Side-chain changes in a minibinder against a Bacteroidota SCP2 domain

The surface covered by this binder was a largely helical patch on an SCP2 domain-containing protein from Bacteroidota, where methionine, phenylalanine and leucine side chains lay among polar and charged ones. All the structures and outcomes described here came from computation, and none from experiment.

Target sequence: METKPEIAREIVLSLQDRFRPEKLEEGFETIFHFDIEGKNGGQFTAVIEKGACRVSQGLEGEAKCTIKTSDAVYEEIELGKRSAEMAFMMGKIKVSDLNEMLKFTKLFKRLF

Starting binder: NEEEEEEEENVSEEEMEALIRSVERLIERLKERGVDEDVVDFFERALEEARNMPEGRYLYLRRAYAQLVKALQ

Folding the sequences together gives this model.
Amino acid sequence: METKPEIAREIVLSLQDRFRPEKLEEGFETIFHFDIEGKNGGQFTAVIEKGACRVSQGLEGEAKCTIKTSDAVYEEIELGKRSAEMAFMMGKIKVSDLNEMLKFTKLFKRLF
Amino acid sequence: NEEEEEEEENVSEEEMEALIRSVERLIERLKERGVDEDVVDFFERALEEARNMPEGRYLYLRRAYAQLVKALQ
């Protein structure tokens, strides 16, 4: 059995398996870029289209929202150890479209 | 930022309460403008979190205020 991902790149890649299509609003489509710095990070593209979610390595296409942060900050947020609101306000995670990010995050199972 | 941290240390209760009211007013303006509920909820959660912060509350609320101004543009 697979264990819960703990490093940033594995957490991002796990989004595909944590996608909740029943939460998707009709017609919602988006492209996200993740630019996660640090040894455990990487660059990723998450695409939601036609009711499905695909996550791949690299920055592909034109993203509607870009997330830039460190591997440690991302891990702490996703594992429930750091407030997402506080990280955003204090500049620890940079989000180019807050509304898009909030819609996106509701579509996935939490790790905590 | 040492300068921002020093500002936090010198904030009076009156200044803190005024900032809280200013943030609350801007959130209300988001609601009046029909801004997406997810964005409103995000800032309401941020305000609630600030109320429970032992340290750094003023800086956090100043940052939230700036983000609310952007959201109203």

The binder presented its second and third helices and nearby loops to a stretch of the target running from Ser83 to Lys106. Residues numbered in that range are the target's, and all lower numbers are the binder's. Each mutant was built on, and compared with, the baseline, meaning the best design up to that point.

1. V39A and F43M altered helix 2, where Val39 lay against the target's Asn99 and Phe43 against Met89 and Leu98. In short, binding was predicted to be much weaker. Ala39 moved to Leu98 and Met43 added Phe88, but the binder's Phe42 lost Met89. A smaller side chain beside a more flexible one may have supported the hydrophobic cluster less well.

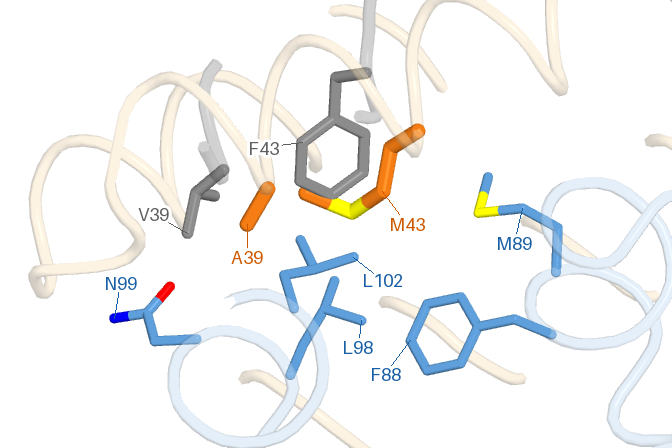
V39A and F43M near Phe88, Met89, Leu98 and Asn99, with old side chains gray, new ones orange and target residues blue. In every panel, a dashed line is a polar contact in that particular model; the text goes by what most predictions agree on, which may be fewer bonds.

2. E49D shortened a glutamate that hydrogen-bonded to Ser83 and touched Met86, close to the like-charged Glu85. R63H replaced a helix 3 arginine that lay on Met89 and bonded to the Met90 backbone. Modelled binding suffered badly. Both hydrogen bonds disappeared and His63 touched only Met90. Asp49 remained near Glu85, so the pair probably gave up favorable contacts without relieving the repulsion.

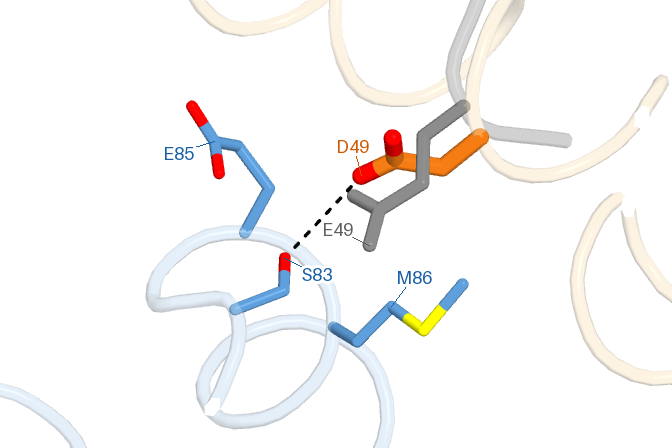
E49D beside Ser83, Glu85 and Met86.

3. F42Y added a hydroxyl to the ring nestled among Glu85, Phe88, Met89, Leu98 and Leu102, while Q67L replaced a glutamine resting on Phe88 and Met89. Predicted affinity fell sharply. The binder could not be placed reliably, leaving no contacts to interpret, though a hydroxyl could be costly in such greasy surroundings.

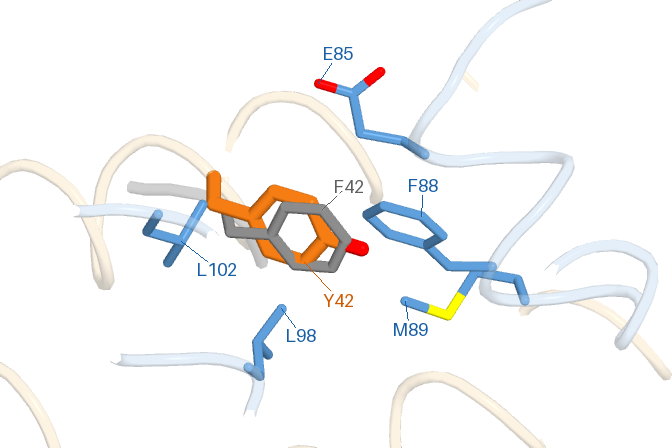
F42Y with Glu85, Phe88, Met89, Leu98 and Leu102.

4. D38E lengthened an aspartate that touched Leu102 and formed a salt bridge with Lys106, and R63E reversed the charge of the arginine at Met89 and Met90. This mutant was expected to bind less tightly than the baseline. Glu38 kept the salt bridge but left Leu102. Glu63 stayed on Met89 but had no donor for the Met90 backbone, and either loss could have mattered.

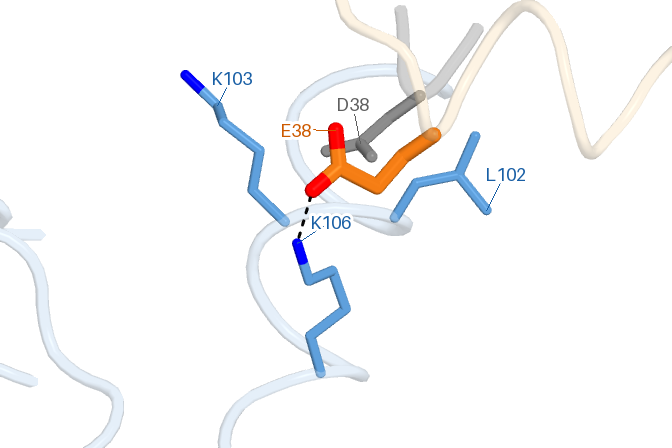
D38E beside Leu102, Lys103 and Lys106.

5. Y60A removed a helix 3 ring lying across Met86, Met89 and Met90, and R63K exchanged the arginine on Met89 and Met90 for lysine. The upshot was better predicted binding, and this became the baseline. Ala60 only grazed the target and Lys63 rested on Met90. On helix 2, Phe43 gained Phe88, Ala46 shifted from Glu85 to Met89, and Ala50 met Met86. Less bulk on helix 3 may have let helix 2 settle against the methionines, although neither mutation was tested alone.

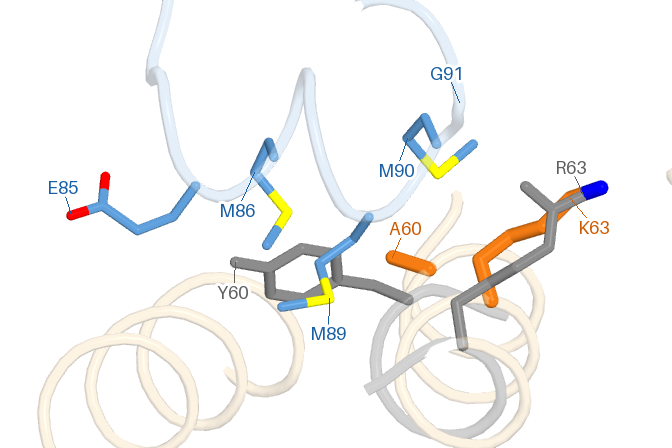
Y60A and R63K facing Met86, Met89 and Met90.

6. A46F put a ring in place of the methyl group now touching Met89, and E49D again shortened the glutamate at Ser83 and Met86. Here computed binding deteriorated greatly. Phe46 spread over Glu85, Met86 and Met89, and Asp49 held on to Ser83, but Phe43 lost Phe88 and Leu98. The new ring may have propped its neighbor away from the target.

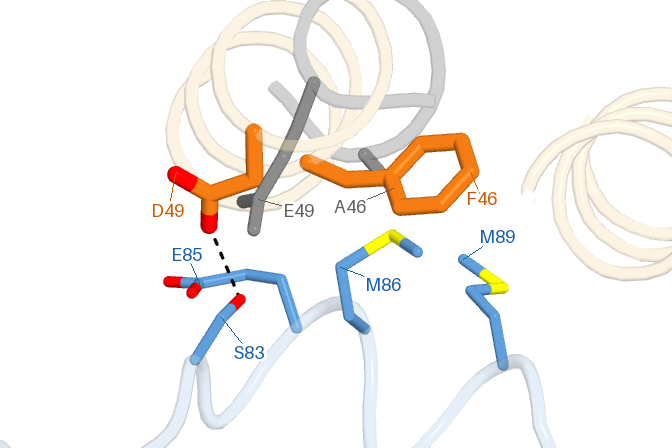
A46F and E49D with Ser83, Glu85, Met86 and Met89.

7. A46G removed that same methyl group from Met89. Q67N shortened a glutamine that touched Phe88 and Met89 and bonded to the Phe88 backbone. Affinity dropped steeply in the prediction. Asn67 bonded to the Met89 backbone instead, Gly46 made scant contact, and Phe42 lost Met89. Glycine probably left a gap, and it also tends to destabilize helices.

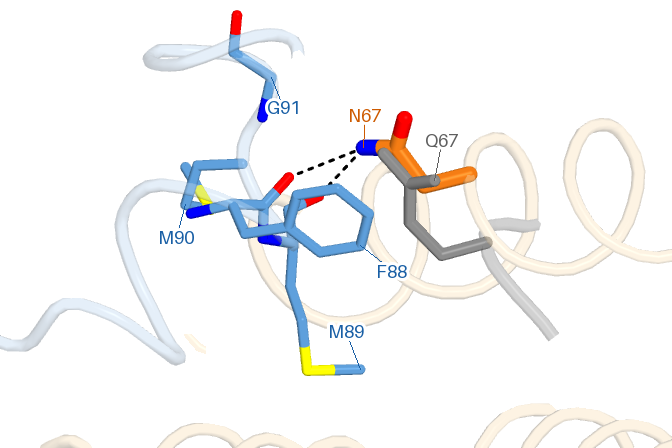
Q67N beside Phe88, Met89 and Met90.

8. F42R replaced the ring that spanned Glu85, Phe88, Met89, Leu98 and Leu102, and R45N removed the arginine paired with Glu85. The mutant was expected to bind far more weakly than the baseline. Arg42 took over the Glu85 salt bridge, Asn45 found no lasting partner, and the binder shifted, losing its hold on Asn99 and its Lys106 salt bridge. An ion pair was apparently a poor substitute for hydrophobic packing.

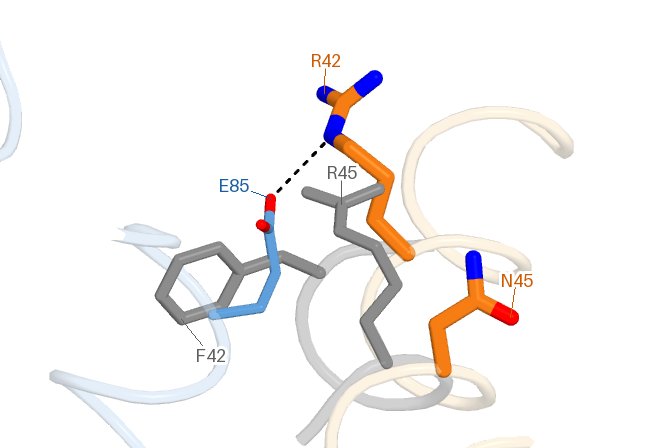
F42R and R45N near Glu85, with the old binder laid onto the new pose.

9. F43L trimmed the ring contacting Phe88, Met89 and Leu98, while A46D put a charge where alanine met Met89. The computed verdict was much poorer binding. No dependable pose emerged. An aspartate pressed against methionine and near Glu85 would be unfavorable, but the lost ring could also have contributed.

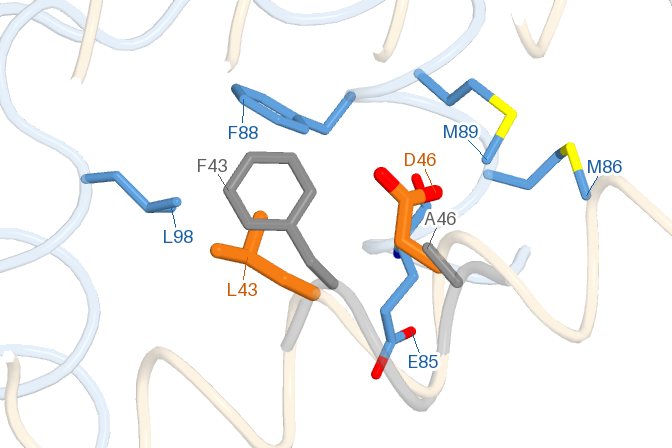
F43L and A46D with Glu85, Met86, Phe88, Met89 and Leu98.

10. D36F replaced a loop aspartate lying against Asn99, and E49S cut back the glutamate at Ser83 and Met86. For this pair, predicted binding worsened considerably. Phe36 touched Asn99 and Lys103, Ser49 kept only Met86, and Gln67 lost its backbone hydrogen bond. The ring may have gained little on that polar edge, though the contacts did not single out a cause.

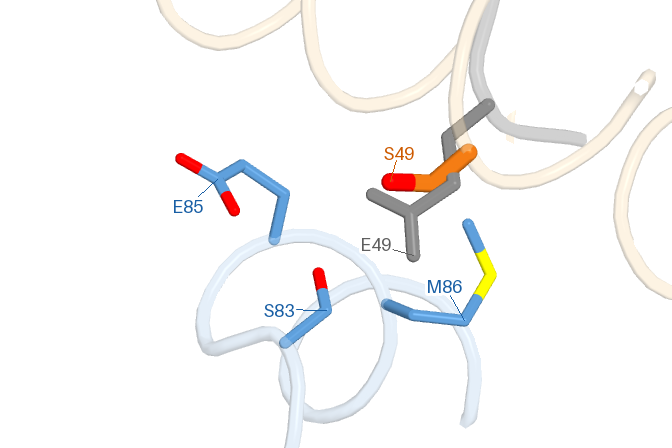
E49S beside Ser83, Glu85 and Met86.

11. D38M removed the charge paired with Lys106, and F42Y again modified the ring at Phe88, Met89, Leu98 and Leu102. Computed affinity decreased greatly. Met38 lay along Leu102, Lys103 and Lys106, while Tyr42 bonded to the Ala84 backbone and reached Met101 but left Met89. These additions seemingly could not repay the lost salt bridge and the burial of a hydroxyl.

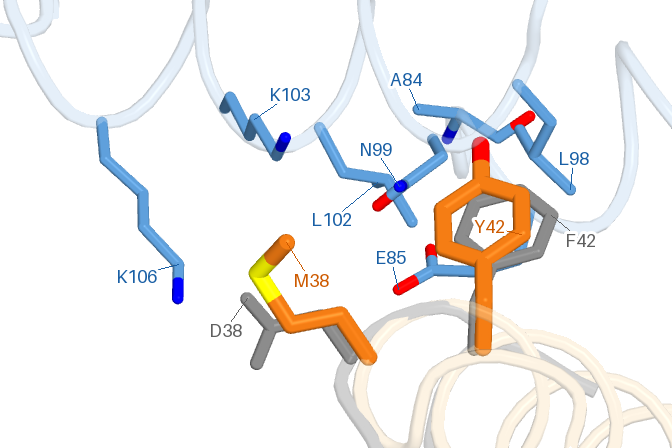
D38M and F42Y with Ala84, Leu98, Leu102, Lys103 and Lys106.

12. F42Y and F43V changed the adjacent rings that together covered Phe88, Met89 and Leu98, with Phe42 also on Glu85 and Leu102. The prediction was for much looser binding than the baseline's. No trustworthy placement was found. Valine is short and a poor helix former, and tyrosine at 42 had now fared badly with three different partners, casting suspicion on it too.

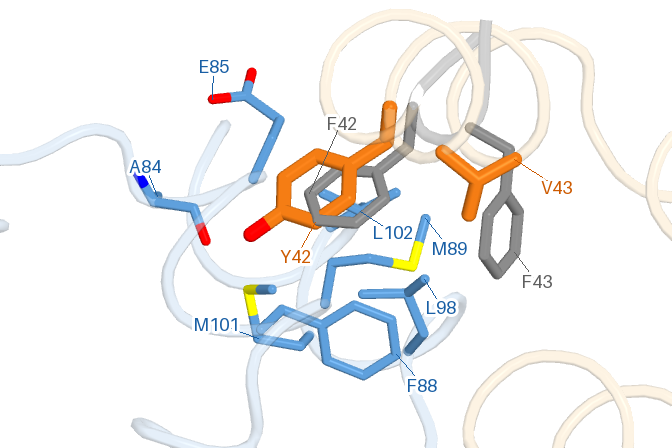
F42Y and F43V with Phe88, Met89, Leu98 and Leu102.

13. A64I enlarged a helix 3 alanine that touched Met89, and Q67N again shortened the glutamine bonded to the Phe88 backbone. Put briefly, predicted binding improved, and both mutations were carried forward. Ile64 and Asn67 pressed on Met89, Asn67 bonded to its backbone, and Lys63 now reached it as well, although Phe43 lost Phe88. A snugger enclosure of Met89 was the probable benefit. Q67N had fared poorly alongside Gly46, so its partner seemed to matter.

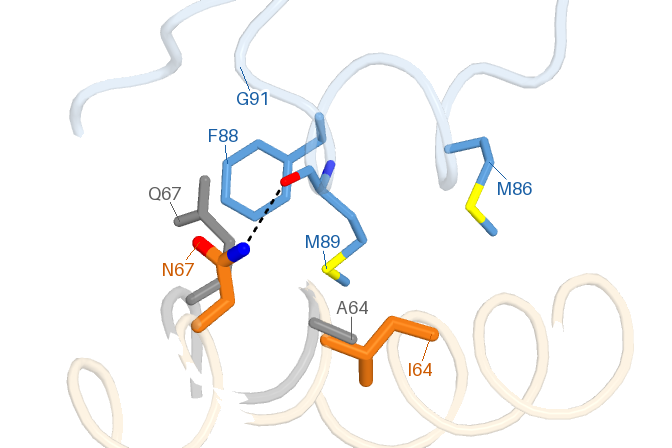
A64I and Q67N with Met86, Phe88 and Met89.

14. A46L enlarged the alanine facing Met89, and E49H replaced the glutamate at Ser83 and Met86. Binding suffered heavily in the model, which gave no reliable pose. Crowding at position 46 was a plausible cause, as with phenylalanine, but histidine's part could not be separated.

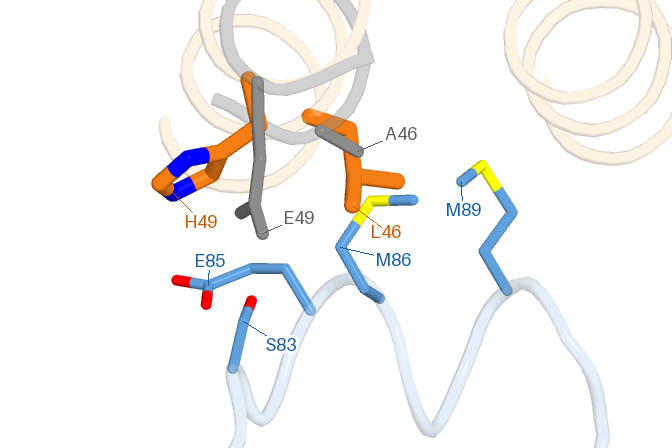
A46L and E49H with Ser83, Glu85, Met86 and Met89.

15. F42W enlarged the ring among Glu85, Phe88, Met89, Leu98 and Leu102, while E49Q neutralized the Ser83-bonded glutamate near Glu85. Predicted affinity was roughly maintained, and the baseline stayed. Trp42 gained Ala84 and Met101 but gave up Met89, and Gln49 hydrogen-bonded to both Ser83 and Glu85. The site apparently had room for a larger aromatic, unless relief of the charge repulsion masked a cost.

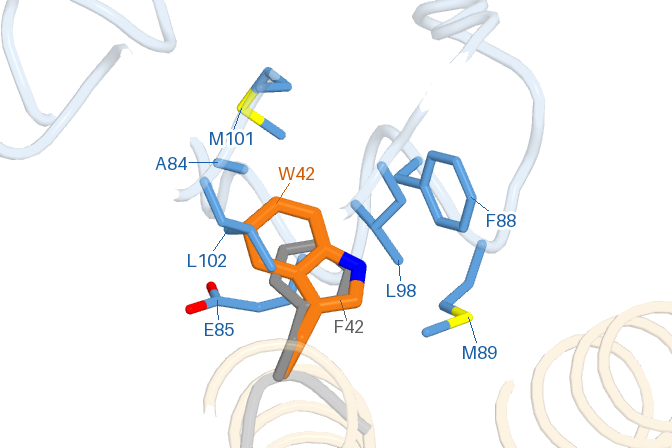
F42W with Ala84, Phe88, Met89, Leu98, Met101 and Leu102.

16. F43T and N67D changed two residues on Met89, the asparagine also bonding to its backbone. This mutant was expected to hold the target far less firmly than the baseline. Thr43 had no persistent contact, and Asp67 merely brushed Phe88 and Met89. Threonine was probably too short, and aspartate lacks the amide needed to donate to a backbone carbonyl.

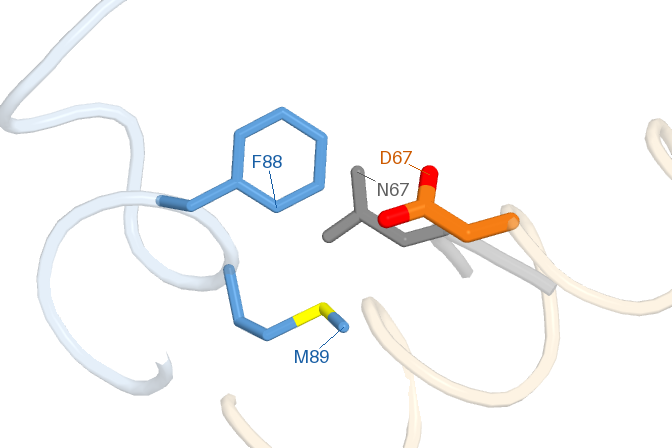
N67D beside Phe88 and Met89.

17. F42I and F43M removed both rings, the first spanning the patch from Glu85 to Leu102 and the second touching Met89. In brief, binding was predicted to weaken greatly. Ile42 retained only Glu85 and Leu102, and Met43 scarcely reached Met89. Hydrophobicity alone seemed insufficient without the breadth of the aromatic rings.

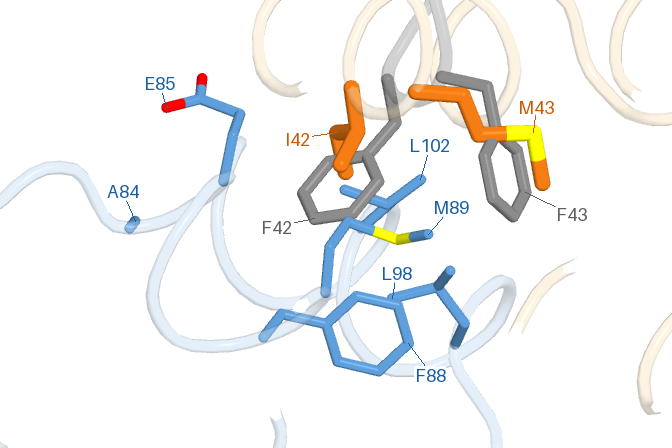
F42I and F43M with Glu85, Phe88, Met89, Leu98 and Leu102.

18. D36S replaced the loop aspartate against Asn99, and E49L replaced the glutamate at Ser83 and Met86. Modelled binding was essentially unaffected, so neither was kept. Ser36 hydrogen-bonded to Asn99, while Leu49 only skimmed Ser83, Glu85 and Met86. The Ser83 hydrogen bond thus appeared dispensable here, perhaps offset by the new bond or by removing a charge near Glu85.

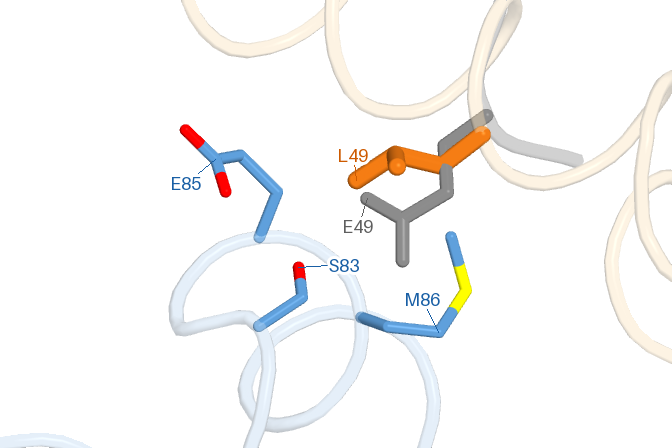
E49L beside Ser83, Glu85 and Met86.

19. D36S, at Asn99, was paired with L59Y, which enlarged a helix 3 leucine in only glancing contact with Met90. Computed affinity held about level, and the baseline was retained. Ser36 again bonded to Asn99 and Tyr59 settled on Met90. These peripheral contacts were probably too exposed to add much.

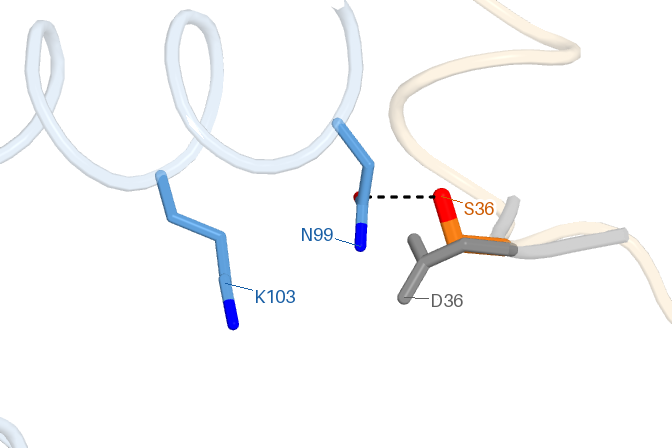
D36S near Asn99 and Lys103.

The best design was mutant 13, carrying Y60A, R63K, A64I and Q67N. It was predicted to bind far better than the starting design, with a confidently modelled interface.

Final binder: NEEEEEEEENVSEEEMEALIRSVERLIERLKERGVDEDVVDFFERALEEARNMPEGRYLALRKIYANLVKALQ

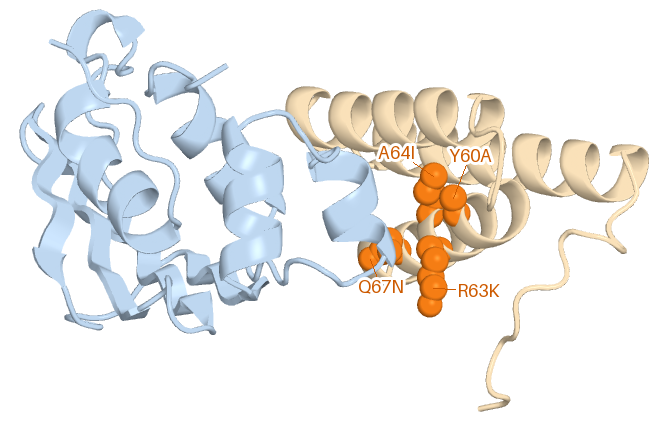
The whole final complex, with the target pale blue, the binder pale orange and side chains that differ from the start as orange spheres.

Because the mutations came in pairs, preferences at single positions remained inferences. The predictions favored a binder that enclosed the target's Met89 and covered neighboring Phe88, Leu98 and Leu102. On helix 2, that meant a large aromatic at 42 (phenylalanine, or tryptophan alongside Gln49), phenylalanine at 43 and alanine at 46. On helix 3, they favored Ala60 with Lys63, and a hydrophobic Ile64 with an Asn67 amide that bonded to the Met89 backbone.

Around this core, the best design kept Asp38 paired with the target's Lys106, Arg45 with Glu85, and Val39 against Asn99. Some edge positions were more forgiving, accepting serine at 36, tyrosine at 59, and glutamine or leucine at 49 without predicted gain. The changes to avoid, judging by the pairs that fared poorly, were tyrosine, arginine or isoleucine at 42, loss of the ring at 43, glycine, bulk or charge at 46, aspartate or serine at 49, and acidic side chains at 63 or 67. Added contacts were no guarantee of a better prediction, particularly when packing on Met89 loosened.